The starting design is an antibody Fv directed at the large ribosomal subunit protein eL31 of Aeropyrum pernix, and it lies across the target's strands and an adjoining helix.

Target sequence: MPSEGTWVYVVNLRRVYWGRRTRRAIRAVRMVREFVRRHTKADEVVIDNELNNYIWSRSREKPPARVKIIVSIREEEPEEGGERIRKAVVRLAGRKLRPGRYKG

Starting design: VH: QVQLQQSGPRLVRPSQTLSLTCAISGDSVSSDDAAWSWIRQSPSRGLEWLGRTYYRSDWYNDYAVSVKSRITVNPDTSRNQFTLQLNSVTPEDTALYYCARHDYDSFGYYFDYWGQGTLVTVSS VL: QSALTQPASVSGSPGQSITISCTGTSSDVGGWDYVSWYQQHPDKAPKVLLYEVSNRPSGVSSRFSGSKSGNTASLTISGLQAEDQADYHCSSYTYDSTWVFGGGTKLTVL

The two are predicted to dock like this:
């Protein structure tokens, strides 16, 4: 994974339907976060409100089975020194965007 | 081409509600690949984003912290427009108010179309 | 008191290059790549020059370029022309899903 860049992914969320109905949207957001950590090795993942709202839009029990996301990766230096952190910021992708690398 | 046409009063008394309307042509306020914002400009603070409304399977809003307690941005799908309501105004709310669109599908996440601006004076 | 810091004014002579800075925080300029620059002539609405730090929309001159390092974004105008005299605003998306703007920079072409 390059140190910085922008990617579009499709995340399969169908596994959330295997658990309790009342926690499906919570688990769906968690799945997106973990997907991003695995694929980008990010130390921190920020989920945009629009993506979160989309996952919850029908109900906590009916998250979408798939979600397309845009992930932007950057490395930050902390103000007090210490290790650079790898941060991923994630928002909902438009319908027409194809998965893949777009910038970086 | 998308066009944004603003309307609303130019003078508002302190403590009243400022109300502005932005009519949209060339796109739909309920488009799931756009969002609709209000931005104001004053000499002392420059441009200041106030809030937005957008449709993503349901209607949502995001508001700037500085105005969150006083602001409402509402869509009107029947008239293809959206409105700003800012309650309890003071002279510090005097500004040139713009409505603007950003395209959800763009990687830029920038305001691609702007209204013509409405100068609102809050004065007794 | 804008959330992003820009110089109040800059000036340059025709043909020169100038750079305008825009400094924010790790939760806005440093947090997202959604930094945009707007040009505003008197009595006109702002018009986008750059988006996502350095990308030019169709119709924007290649004389306008952008970059970012840490929490500071920069707009560079090369080959300065009289019509570049305007106000320039930076903006950034934030971790709170809001936008913030700089205070604006008045560019004077000498």
């Amino acid at each position: 994974m390059p140190s910085e860049g922008t990617w579009v992914y499709v995340v399969n969320l169908r596994r959330v339907y295997w658990g309790r109905r009342t926690r499906r949207a919570i688990r769906a957001v968690r799945m997106v976060r973990e997907f991003v950590r695995r694929h980008t090795k990010a130390d921190e993942v920020v989920i945009d409100n629009e993506l979160n709202n989309y996952i919850w839009s029908r109900s906590r029990e009916k998250p979408p089975a798939r979600v397309k996301i845009i992930v932007s990766i950057r490395e930050e230096e902390p103000e007090e020194g210490g290790e650079r952190i790898r941060k991923a910021v994630v928002r909902l992708a438009g319908r027409k965007l194809r998965p893949g690398r777009y910038k970086g | 081409q998308v066009q944004l046409q603003q309307s609303g009063p130019r003078l508002v008394r302190p403590s009243q509600t400022l109300s502005l309307t932005c009519a949209i042509s060339g796109d739909s306020v309920s488009s799931d690949d756009a969002a609709w914002s209000w931005i104001r400009q004053s000499p002392s603070r420059g441009l200041e984003w106030l809030g937005r409304t957008y449709y993503r399977s349901d209607w949502y809003n995001d508001y700037a912290v500085s105005v969150k307690s006083r602001i409402t941005v509402n869509p009107d799908t029947s008239r293809n427009q959206f409105t700003l309501q800012l309650n309890s105004v003071t002279p510090e709310d005097t500004a040139l108010y713009y409505c603007a669109r950003h395209d959800y599908d763009s990687f830029g996440y920038y305001f691609d179309y702007w209204g013509q601006g409405t100068l609102v004076t809050v004065s007794s | 008191q804008s959330a992003l810091t820009q110089p109040a004014s800059v000036s340059g002579s025709p043909g020169q290059s100038i750079t305008i800075s825009c400094t924010g925080t790790s939760s806005d300029v440093g947090g997202w790549d959604y930094v945009s620059w707007y040009q505003q002539h008197p009595d006109k609405a702002p018009k986008v020059l750059l988006y996502e730090v350095s990308n030019r929309p169709s119709g924007v001159s290649s004389r306008f370029s952008g970059s970012k390092s840490g929490n500071t974004a920069s707009l560079t105008i090369s080959g300065l022309q009289a019509e570049d005299q305007a106000d320039y605003h930076c903006s950034s998306y934030t971790y709170d899903s809001t936008w913030v703007f700089g205070g604006g920079t008045k560019l004077t072409v000498l």

All structures and binding outcomes here are computed, with nothing measured in the lab. Numbering runs sequentially along each chain.

Heavy Tyr54, Arg56 and Tyr60 meet the helix around target Glu50 and Asn53. In CDR-H3, heavy Phe107 nestles against target Ile70 and Tyr102, while heavy Tyr109 joins light Trp32 and Tyr34 around target Arg91. Salt bridges link heavy Asp32 to target Arg95 and light Asp33 to target Arg74. This design is the initial reference, meaning the best so far, on which each variant is built.

The first variant examines heavy aspartate 33 to serine with light tryptophan 32 to tyrosine, serine 36 to threonine and glutamate 52 to tyrosine. Predicted binding is enhanced, and this becomes the reference. Light Tyr52 gives up a salt bridge to target Lys103 but still lies against it, and adds a hydrogen bond to target Thr6. The smaller light Tyr32 keeps target Val89 and loses Asp48 and Arg91. The other changed positions make no steady contact. Light Tyr52 is a plausible source of the gain, though it is not isolated.

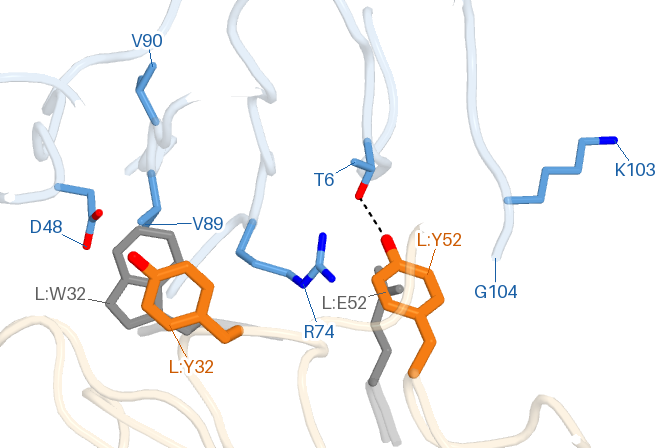
Light tryptophan 32 to tyrosine and glutamate 52 to tyrosine near target Thr6, Asp48, Val89 and Lys103, with old side chains gray, new ones orange and target residues blue. In every panel, a dashed line is a polar contact in that particular model; the description keeps to bonds found in a majority of the models.

Consider heavy alanine 35 to serine with light tyrosine 32 to tryptophan and aspartate 96 to serine. Predicted affinity is raised, and all three changes carry forward. The restored light Trp32 again spans target Asp48, Val89 and Arg91. Heavy residue 35 stays clear of the target, and light residue 96 loses only a glancing touch with target Asn49. The broader ring may suit this surface, but its contribution cannot be separated from the others.

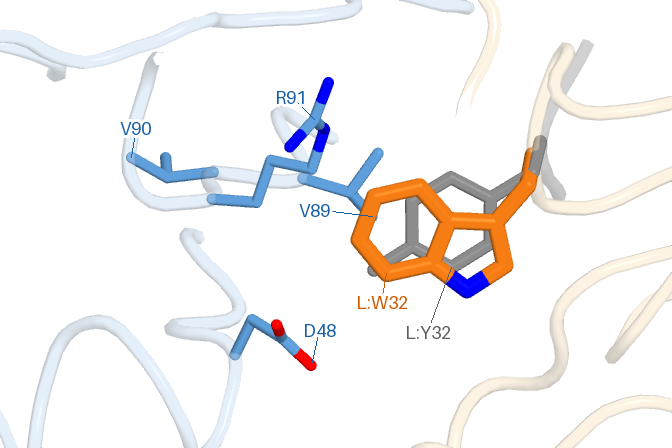
Light tyrosine 32 to tryptophan, with target Asp48, Val89, Val90 and Arg91.

For heavy serine 35 to alanine, arginine 56 to tyrosine and aspartate 58 to lysine, the computed call is no difference, so the reference stands. Heavy Tyr56 keeps the arginine's contact with target Leu92 and adds Tyr54, Arg95 and the Ala93 backbone. Heavy Lys58 reaches target Ser57, while heavy Ala35 makes no contact. Heavy Tyr54, however, lets go of target Glu50 and Asn53, which may offset the gains.

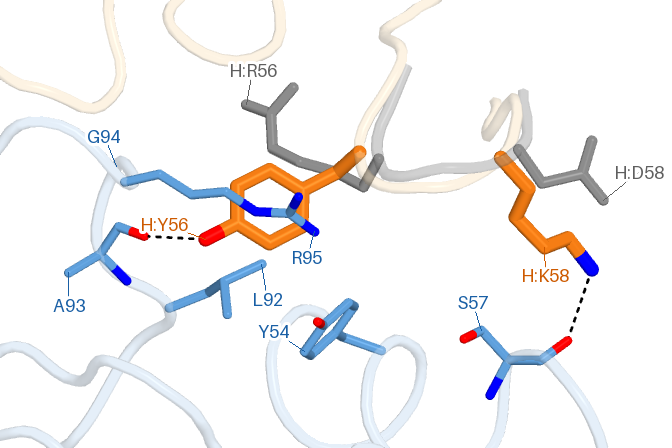
Heavy arginine 56 to tyrosine and aspartate 58 to lysine near target Tyr54, Ser57, Leu92 and Arg95, with the old binder laid onto the new pose.

The variant light tyrosine 52 to lysine behaves as a compromised binder in the prediction and is dropped. Lysine keeps the hydrogen bonds to target Thr6 and Ser72 and reaches the Gly104 backbone, but loses the ring's close fit against Thr6 and Lys103. That fit probably matters, and a positive charge beside target Lys103 may add a penalty.

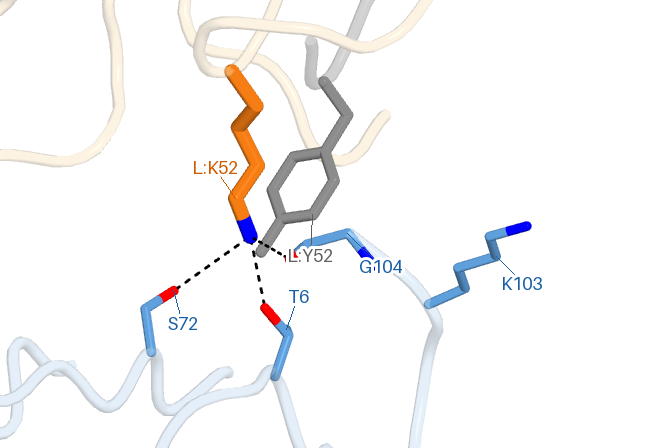
Light tyrosine 52 to lysine, with target Thr6, Ser72, Lys103 and Gly104.

The predicted effect of heavy serine 35 to alanine, aspartate 58 to lysine and aspartate 62 to asparagine is neutral, and the reference holds. Heavy Lys58 gains a hydrogen bond to the target Ser57 backbone, heavy residue 62 loses a faint touch with target Asn49, and heavy Ala35 stays out of contact. Elsewhere, heavy Tyr54 and Tyr60 lose contacts with target Asn53, perhaps cancelling any benefit.

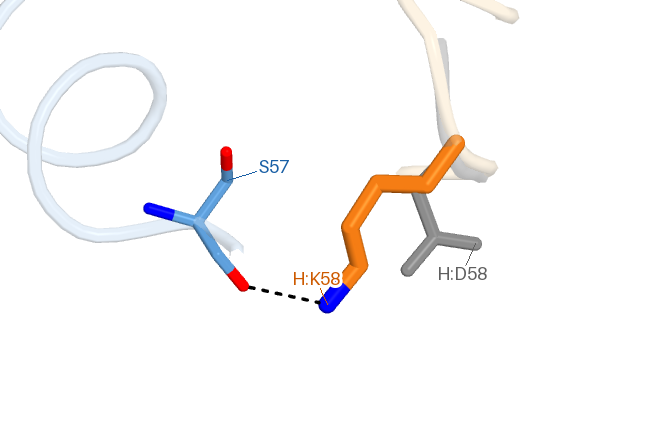
Heavy aspartate 58 to lysine beside target Ser57, with the old binder laid onto the new pose.

Modeling suggests that, upon heavy serine 35 to alanine, heavy aspartate 58 to lysine and light serine 96 to tyrosine, the binder loses a little affinity. The variant is set aside. Heavy Lys58 comes to rest against target Ser57, and the other two positions have no steady contact before or after. The contacts do not explain the slight loss.

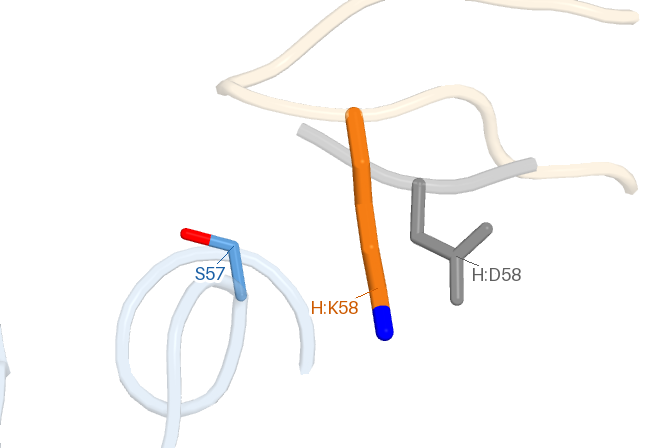
Heavy aspartate 58 to lysine, with target Ser57.

Here heavy tyrosine 109 to tryptophan is examined. Predicted binding is enhanced, making this the reference. Tryptophan forfeits the hydrogen bond to target Glu50 but stays against Arg91. The gain belongs to this lone change, probably because the larger, electron-rich ring is a better partner for arginine's flat, positively charged end.

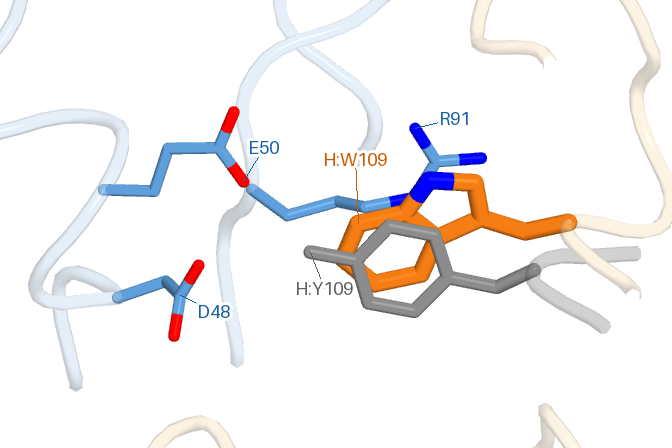
Heavy tyrosine 109 to tryptophan, with target Asp48, Glu50 and Arg91.

Consider light arginine 56 to lysine. Computed affinity is neither raised nor lowered, so the reference stays. The charge is conserved and neither side chain steadily touches the target, which fits the result despite some shifting contacts elsewhere.

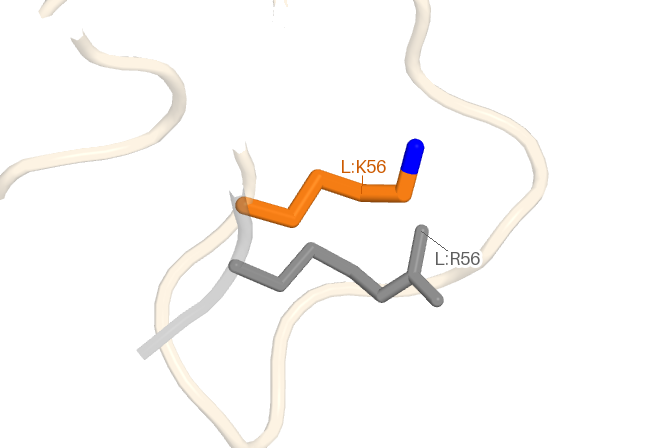
Light arginine 56 to lysine, with no target residue close enough to draw.

For heavy serine 35 to alanine alone, the predicted call is no difference, and the reference is unchanged. Neither residue engages the target, and the contacts made and broken elsewhere appear to balance.

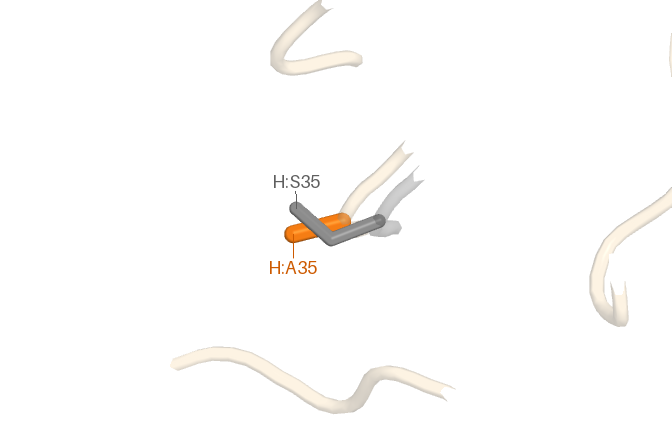
Heavy serine 35 to alanine, with no target residue near enough to show.

The variant combining heavy aspartate 58 to lysine and histidine 102 to glutamine is modeled as equivalent to the reference and is not adopted. Heavy Lys58 leans on target Ser57, which the aspartate only grazes, while heavy residue 102 makes no steady contact either way. Firmer contact with that serine seems insufficient for a gain.

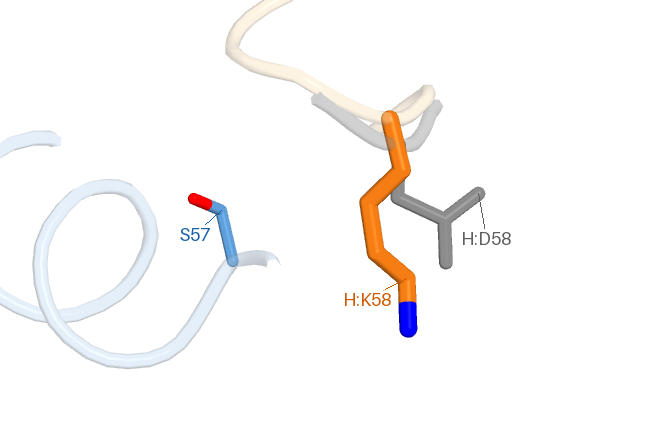
Heavy aspartate 58 to lysine, next to target Ser57.

The effect of heavy phenylalanine 107 to leucine on predicted binding is neutral, and phenylalanine stays. Leucine loses target Thr6 but still fits against Ile70 and Tyr102, suggesting that this patch accepts hydrophobic bulk without an aromatic ring.

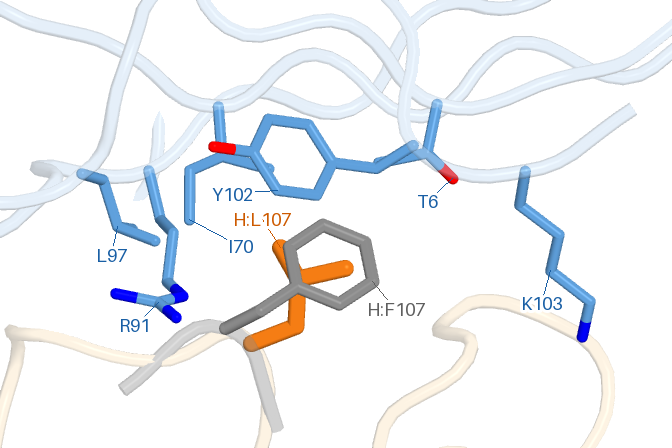
Heavy phenylalanine 107 to leucine, with target Thr6, Ile70, Leu97 and Tyr102.

Modeling suggests that, upon heavy serine 35 to alanine, heavy aspartate 58 to lysine and light arginine 56 to lysine, the binder gains affinity. All three enter the reference. Of these, only heavy Lys58 meets the target, firming the contact with its Ser57. That lysine also appears in variants that bring no gain, and the other two changes are neutral singly. The combination may matter, but the contacts do not show why.

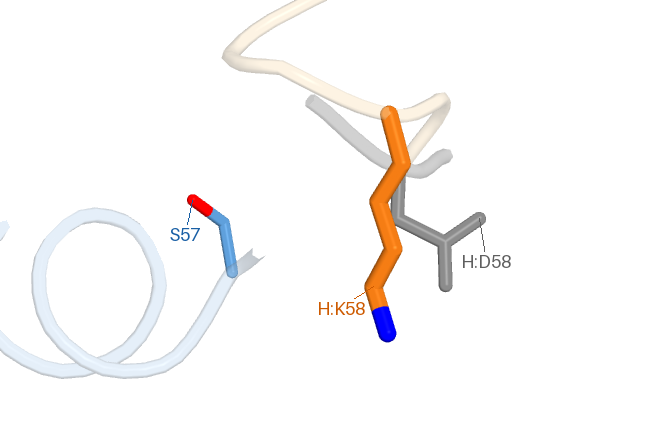
Heavy aspartate 58 to lysine, shown with target Ser57.

Here heavy histidine 102 to glutamine, heavy tryptophan 109 to tyrosine and light lysine 56 to arginine are examined. Predicted binding is diminished, and the reference holds. Heavy Tyr109 stays on target Arg91 and regains its hydrogen bond to Glu50, while the other two positions remain out of contact. Losing the tryptophan is the likeliest cause, given its benefit when tested alone.

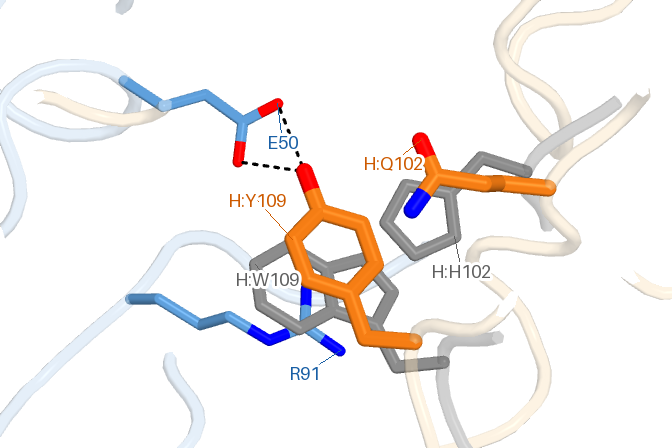
Heavy tryptophan 109 to tyrosine and histidine 102 to glutamine, with target Glu50 and Arg91.

Consider heavy arginine 56 to threonine and tyrosine 104 to lysine. Predicted affinity is neither raised nor lowered, and neither change is kept. Heavy Thr56 swaps a salt bridge with target Glu50 for a hydrogen bond and loses target Leu92. Heavy Lys104 makes the opposite swap with that glutamate and keeps the backbone hydrogen bond to target Gly94. The salt bridge in effect moves between loops, which may explain the tie.

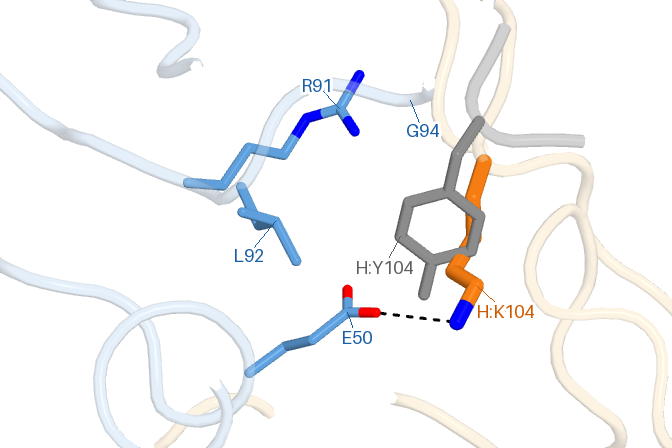
Heavy tyrosine 104 to lysine, with target Glu50, Arg91, Leu92 and Gly94.

The best design overall is the twelfth variant. It differs from the start by heavy Ser33, Lys58 and Trp109 and light Thr36, Tyr52, Lys56 and Ser96. It is predicted to bind far better than the starting design, with moderate confidence in the modeled interface.

Final design: VH: QVQLQQSGPRLVRPSQTLSLTCAISGDSVSSDSAAWSWIRQSPSRGLEWLGRTYYRSKWYNDYAVSVKSRITVNPDTSRNQFTLQLNSVTPEDTALYYCARHDYDSFGWYFDYWGQGTLVTVSS VL: QSALTQPASVSGSPGQSITISCTGTSSDVGGWDYVTWYQQHPDKAPKVLLYYVSNKPSGVSSRFSGSKSGNTASLTISGLQAEDQADYHCSSYTYSSTWVFGGGTKLTVL

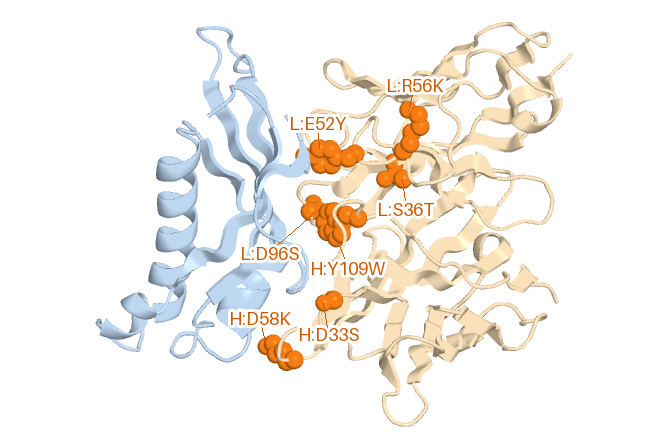
The whole final complex, with the target pale blue, the binder pale orange and side chains that differ from the start as orange spheres.

The predictions favor broad aromatic rings around target Arg91. Tryptophan at heavy 109 has the clearest support, and light Trp32 has less direct support. At light 52 they favor tyrosine, which can both hydrogen-bond to target Thr6 and Ser72 and lie along Lys103. Heavy 107 takes a hydrophobic side chain, phenylalanine or leucine, against target Ile70 and Tyr102, and target Glu50 accepts a positive partner from either heavy 56 or heavy 104. The best design also retains heavy Asp32 and light Asp33 opposite target Arg95 and Arg74, and light Tyr93 and Ser97 at target Asp48, though no variant tests them. The predictions argue against lysine at light 52, against shrinking heavy 109 to recover a hydrogen bond, and against counting on an added contact, such as heavy Lys58 with target Ser57, to improve binding by itself.